Side-chain swaps in a minibinder against a DUF4325 domain-containing protein

The target is a DUF4325 domain-containing protein from Candidatus Altarchaeales.

Target sequence: MKEINVSIFQILKRDIGGYRHEIQYIRNTIEEKMQSAKENVKVINVDFKEITLVTHSFADEIFSVKEGFEKQNKKVEFINMNDDVRKMIEIIHRRRPYILKNREEAISKHTYPDADKIIRVVAN

Starting binder: MPKTLQERADEAADLFEEATANATYAEAMALSDELFRRLSREGGSEFMRALKINPRFFRMFFEP

Here is the predicted structure of the unmutated complex.
């Protein structure tokens, strides 16, 4: 068999893909499964079963995973997405060249002060 | 009188809109990402409830 399946829910243990660094766990799992395979893996199925929501930052980072393995001539498929997840993935896919071009400039001198202000309002 | 969760979520959304009014999409994502990181760690059940009850607050994270 030339396919592997990677369950996001089984890796994260929760139904929301929300945090950019969580993607490293998914990347690591893919690499481990590819190393363990007896045959050269051609297809990587990233399974969104039981994932109810993803943030745009999670969706953006999962595309980095997809693009990285596609450069290695692997086919990466996102499967079992609900409507909300699929819509976020589609929006991010459309916008991704734009996002990547501006990523290094994305954190500005206002980012952390603005975050602090908003957090305070939510808490009080 | 303490503010309700709905009022606090609306105020957060107002501040987010103000902060991102002239921002690039990447800059808005960066602010959203930082907010999610901190609120998911610190906010507990109130953060999750705010997401459910306030569409403007929800859109800060899930509908760019």
């Amino acid at each position: 068999m030339k396919e592997i399946n990677v369950s996001i829910f089984q890796i994260l243990k929760r139904d929301i893909g929300g945090y950019r660094h969580e993607i490293q766990y998914i990347r690591n799992t893919i690499e481990e499964k590819m190393q363990s395979a007896k045959e050269n893996v051609k297809v990587i199925n990233v399974d969104f079963k039981e994932i109810t929501l993803v943030t745009h930052s999670f969706a953006d980072e999962i595309f980095s995973v997809k693009e990285g393995f596609e450069k290695q001539n692997k086919k990466v498929e996102f499967i079992n997405m609900n409507d909300d997840v699929r819509k976020m993935i589609e929006i991010i896919h459309r916008r991704r060249p734009y996002i990547l071009k501006n990523r290094e400039e994305a954190i500005s001198k206002h980012t952390y002060p603005d975050a602090d202000k908003i957090i305070r309002v939510v808490a009080n | 009188m303490p503010k309700t969760l709905q009022e606090r979520a609306d105020e957060a959304a107002d501040l987010f809109e103000e902060a991102t009014a002239n921002a690039t999409y990447a800059e808005a994502m960066a602010l959203s990402d930082e907010l999610f990181r901190r609120l998911s760690r610190e906010g507990g059940s109130e953060f999750m409830r705010a997401l459910k009850i306030n569409p403007r607050f929800f859109r800060m994270f899930f509908e760019p």

All structures and outcomes here are computed from models of the complex, not measured.

The first mutant is A26L/S32A/F58H. In binder helix 2, A26 grazes target I99, N102 and A106, and S32 hydrogen-bonds to target H56; F58, in helix 4, rests on target L53. The mutant comes out ahead of the starting design in the prediction and becomes the parent. L26 settles against target Y98, I99, N102 and A106, H58 stays on L53, and A32 makes no lasting contact. The extra nonpolar surface may outweigh the lost hydrogen bond, though no swap is tested alone.

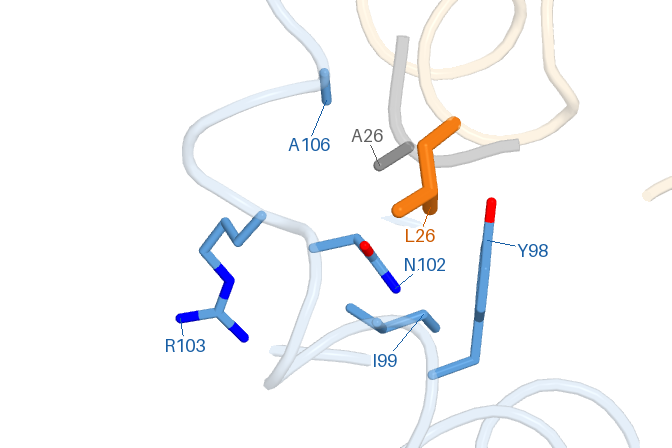
A26L beside target Y98, I99, N102 and A106, with the old side chain gray, the new one orange and target residues blue. Each close-up shows one of several predicted models, with close polar atoms joined by dashes; the text goes by what most predictions agree on, which may be fewer bonds.

A9L/F16M changes binder helix 1, where A9 has no stable target contact and F16 leans on target I118. The modelled interaction gets much stronger, and both swaps are carried forward. M16 still meets I118, and L9 stays off the target. Elsewhere, binder D33 gains contact with target Y19 and a hydrogen bond to the backbone of target R20. Flexible methionine or the larger leucine might let the helices settle differently, but the local contacts do not explain the gain.

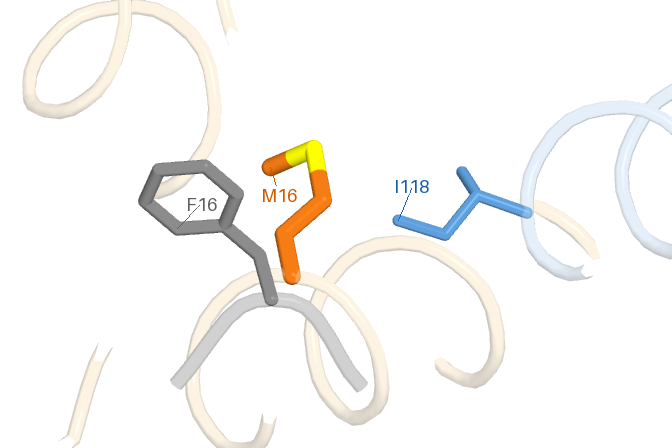
F16M next to target I118.

T24Y enlarges a binder loop residue that only brushes target Y98. The predicted effect is strongly negative. The tyrosine makes no more of Y98 than threonine does, while binder D33 loses its hold on target Y19 and the R20 backbone. The cost is probably indirect, through the seating of helix 2.

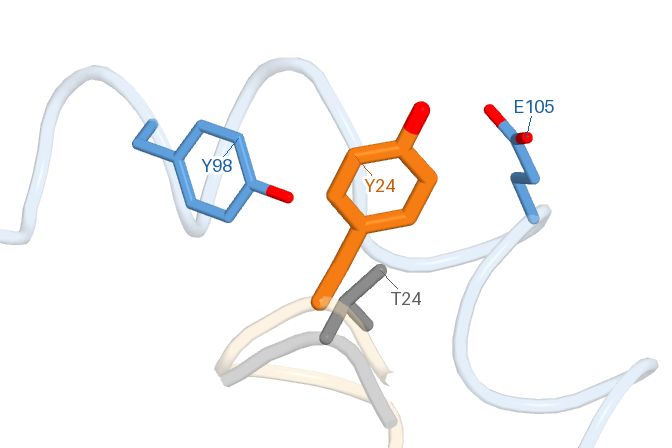
T24Y with target Y98 and E105.

L26E puts a charge on the helix 2 position lying against target Y98, I99, N102 and A106. By the model, this mutant is far less likely to bind than the parent. E26 forms a salt bridge with target R95 but retains only I99 of its old neighbours, and binder Y25 loses its hydrogen bonds to target H56 and R95. The ion pair seems a poor trade for leucine's nonpolar fit.

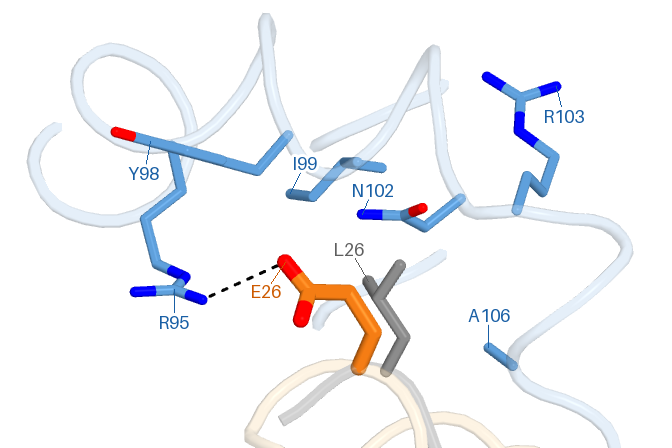
L26E among target R95, Y98, I99, N102 and A106.

F36R/R38Q alters helix 2 further along. Binder F36 covers target I16, G18, Y19 and T55, while binder R38 forms a salt bridge with target D116 and touches I119. The mutant falls far behind in the prediction. The model cannot place it reliably, so its contacts are unknown. Losing either the aromatic ring or the charge pair could be responsible.

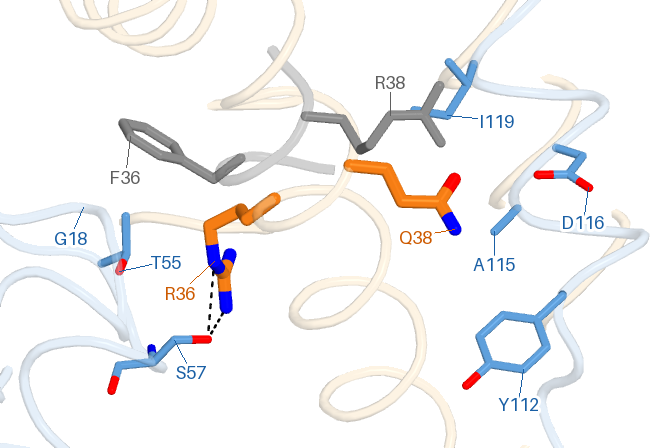
F36R/R38Q with target G18, T55, D116 and I119.

In Q6M/R37E/M48E, only binder R37, in helix 2, has a regular partner beforehand, target Y19; Q6 and M48 sit in helices 1 and 3. The modelled interaction gets much weaker, and no trustworthy arrangement emerges. Charge reversal beside Y19 is one possible cause, and disturbance of the binder's own fold by E48 is another.

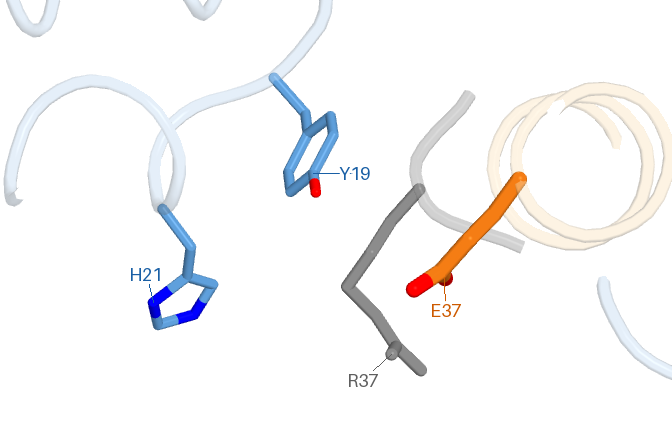
R37E near target Y19 and H21, with the mutant laid onto the parent's pose.

K3D/R8L/R37L removes positive charges from the binder. K3 is in a loop off the interface, R8 in helix 1 hydrogen-bonds to the backbone of target V122 and touches N124, and R37 lies on target Y19. The prediction puts this mutant far behind the parent. The binder shifts, with L8 on target V121 and L37 against target G18, Y19 and T55, and binder Y25 leaves target H56 and I99. A leucine side chain cannot replace R8's hydrogen bond, which may help hold the original alignment.

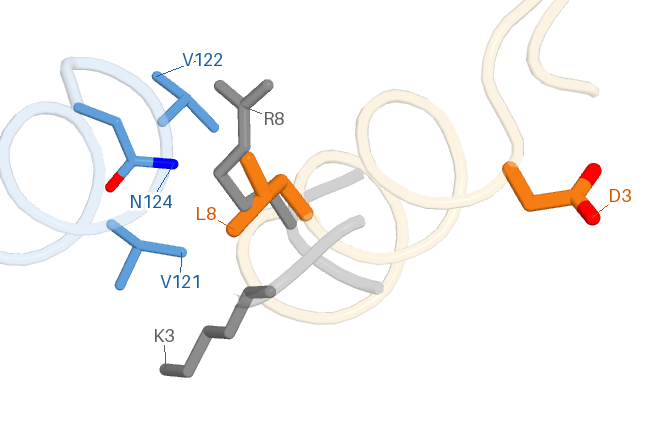
R8L and K3D with target V121, V122 and N124, the parent laid onto the new pose.

P64L replaces the binder's C-terminal proline, which contacts target I91. The predicted effect is positive, and this mutant becomes the parent. L64 lies against target H56. Binder Y25, M48 and F57 pick up target Y98, R14 and V122 respectively, although the backbone of binder E63 loses a hydrogen bond to H56. Releasing proline's backbone constraint plausibly lets the tail fit more comfortably.

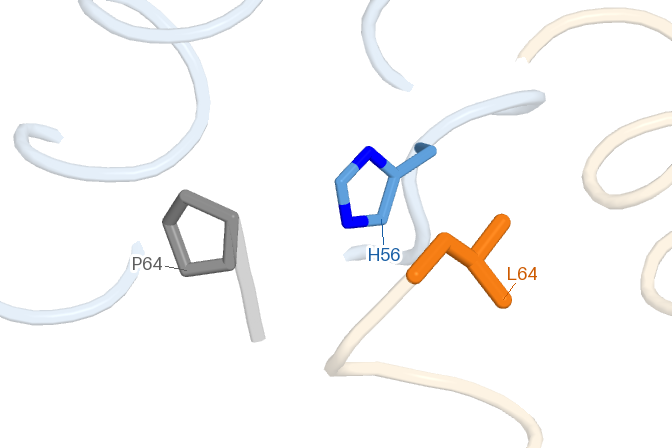
P64L beside target H56, with the earlier binder laid onto the new pose.

Next is Y25F/D33R/L51V. In helix 2, binder Y25 hydrogen-bonds to target H56 and R95, and binder D33 to target S57 and the R20 backbone; L51, in helix 3, skims target I16. The model makes binding much less likely. F25 keeps most of the ring contacts but has no hydroxyl for hydrogen bonding, and V51 is off the target. R33 reaches the backbone of target S108, yet brings its positive charge close to target R20. Repulsion and lost hydrogen bonds may both contribute.

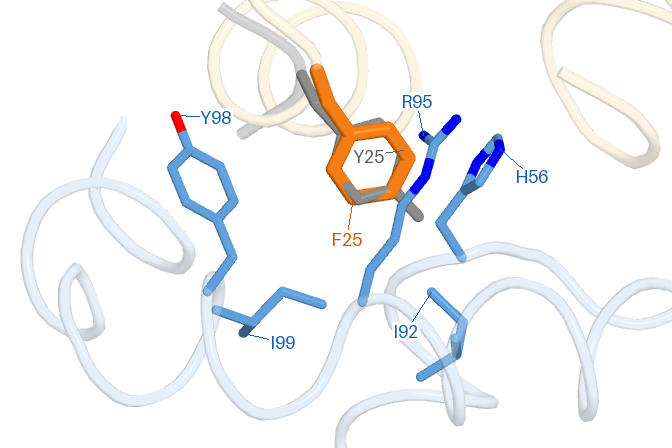
Y25F among target H56, R95, Y98 and I99.

E27R/L31F changes helix 2, where E27 lightly touches target A106 and L31 fits against target T111, D114 and A115. This mutant comes out far behind in the prediction. R27 only grazes target E105, while F31 meets target Y112, D114, A115 and I118. Binder Y25 loses target H56, suggesting that the bulkier ring displaces the helix, although the charge reversal cannot be excluded.

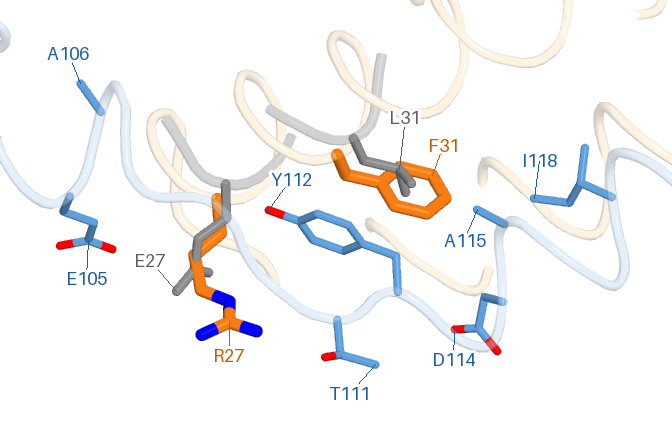
L31F and E27R with target E105, A106, Y112, D114, A115 and I118.

F62I swaps a helix 4 ring that spans target I16, L53, V54 and T55. The modelled interaction weakens sharply. I62 keeps the backbone hydrogen bond to target H56, but its side chain reaches only L53, and binder D33 loses contacts too. The shorter, branched isoleucine apparently cannot cover this broad patch.

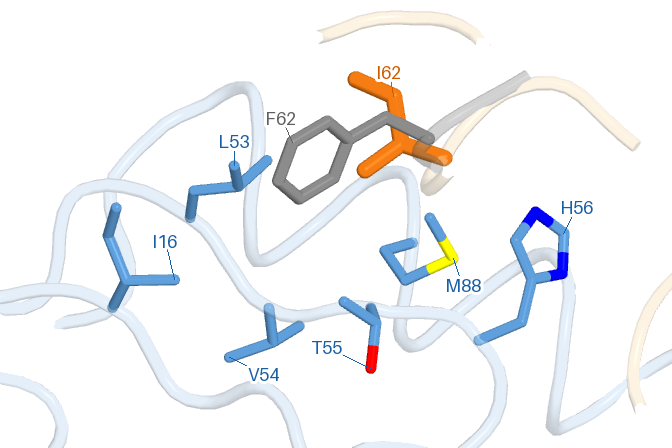
F62I against target I16, L53, V54, T55 and H56.

R8K/L26E shortens the binder residue that hydrogen-bonds to the target V122 backbone and again replaces the leucine lying on target Y98, I99, N102 and A106. The predicted effect is large and negative. K8 retains only target N124, and E26 once more pairs with target R95 while giving up most of leucine's contacts. Since L26E alone is costly in an earlier parent, it may suffice here, leaving the share of R8K uncertain.

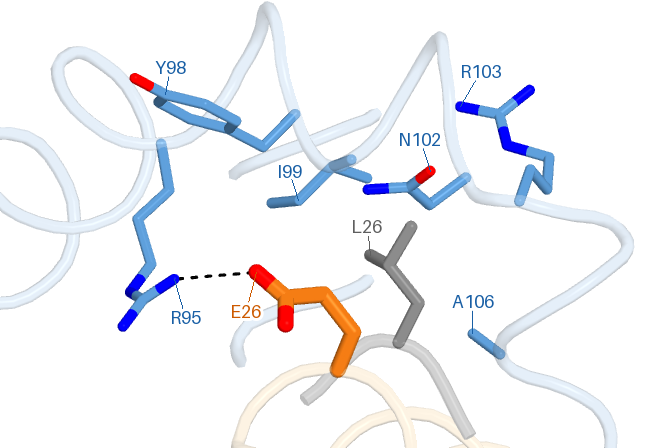
L26E with target R95, Y98, I99, N102 and A106.

In D33L/H58R, binder D33 starts out touching target Y19 and hydrogen-bonding to S57 and the R20 backbone, while binder H58 makes slight contact with target L53. By the model, the mutant is far less likely to bind. Its placement is too uncertain for contacts to be read. Leucine cannot supply aspartate's hydrogen bonds, a reason that also fits the mutant containing D33R, but neither isolates this position.

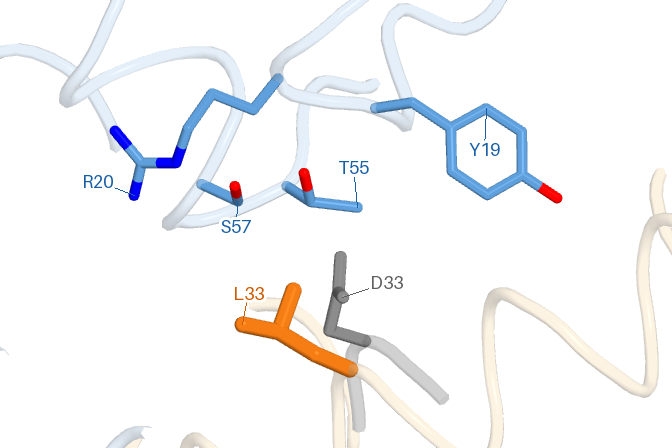
D33L with target Y19, R20, T55 and S57.

L39S puts a small polar residue where helix 2 meets target I119 and V122. The mutant trails the parent by a wide margin in the prediction. S39 scarcely reaches I119, and the rest of the interface is unchanged, which points to lost hydrophobic contact as the cause.

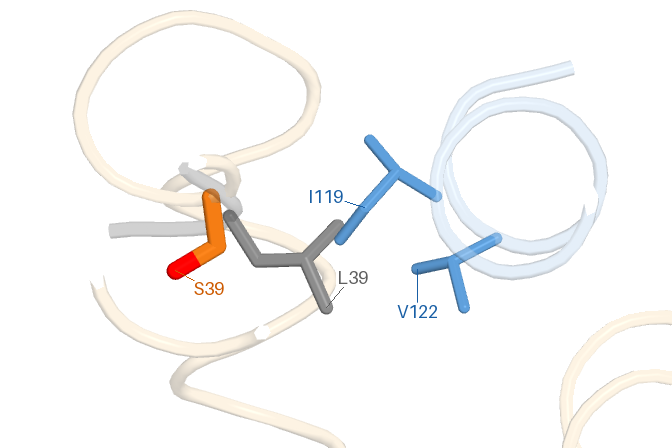
L39S facing target I119 and V122.

E27N/F36Q introduces amides into helix 2, at E27, which brushes target A106, and at F36, which sits on target I16, G18 and T55. The modelled interaction becomes far weaker. N27 makes only glancing contacts along target E105 to S108, and Q36 leaves the ring's site for target Y19. As with F36R/R38Q, loss of the phenylalanine is a likely reason, though each case includes another swap.

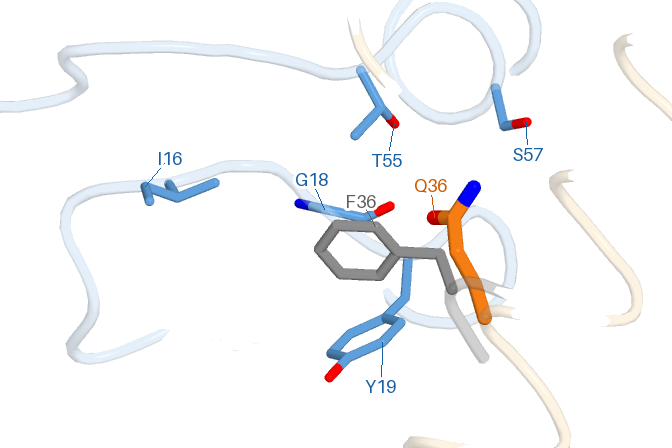
F36Q among target I16, G18, Y19 and T55.

L39N replaces the binder leucine on target I119 and V122 with a polar residue of similar size. The predicted effect is strongly negative. N39 touches both only faintly, and a new backbone hydrogen bond from binder L64 to target H56 does not compensate. Together with L39S, this suggests the site needs nonpolar character, and that size alone is not enough.

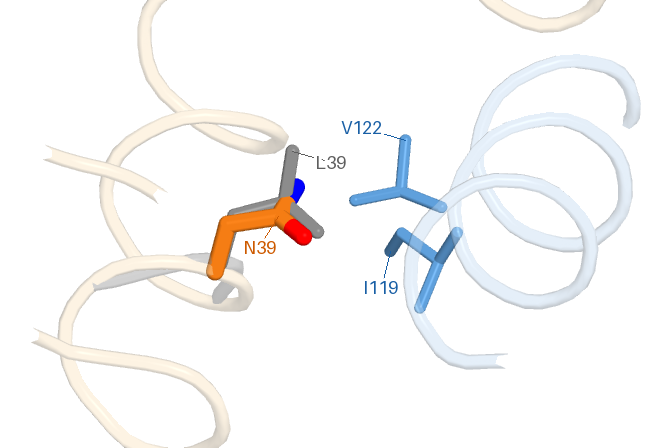
L39N beside target I119 and V122.

The best design is the parent established by P64L, carrying A9L/F16M/A26L/S32A/F58H/P64L. It comes out far ahead of the starting binder in the prediction, with a confidently modelled interface.

Final binder: MPKTLQERLDEAADLMEEATANATYLEAMALADELFRRLSREGGSEFMRALKINPRFHRMFFEL

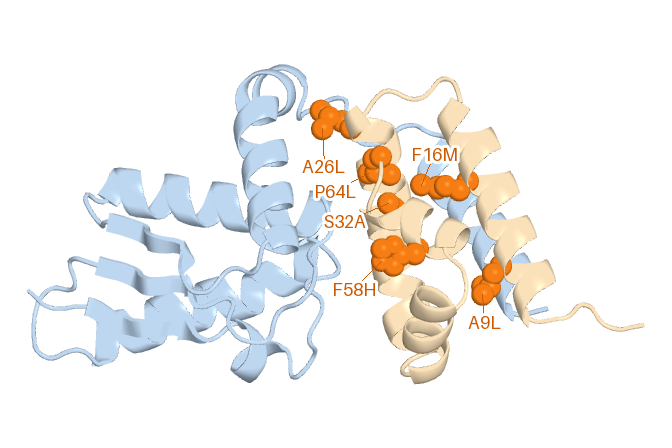
The final complex, with the target pale blue, the binder pale orange and side chains that differ from the start as orange spheres.

The predictions favor a binder that lays nonpolar side chains along the target's C-terminal helix: binder L15, M16, L31, L35 and L39 against target A115, I118, I119, V121 and V122. Single swaps give the clearest support for leucine at binder position 39, leucine at 26 against target Y98 and I99, and phenylalanine at 62 across target I16 and L53 to T55. Combined swaps suggest keeping an aromatic ring at 36 and leucine at 31. The model also favors leucine over proline at 64, and L9 with M16 as a pair.

Around these contacts, the favored designs keep specific polar links: binder Y25 to target H56 and R95, binder D33 to target S57 and the R20 backbone, binder R8 to the target V122 backbone, and binder R38 to target D116. Each is tested only alongside other swaps. By the model, the things to avoid are polar or charged residues at binder 26, 36 and 39, a smaller branched residue at 62, tyrosine at 24, and probably a positive charge near target R20.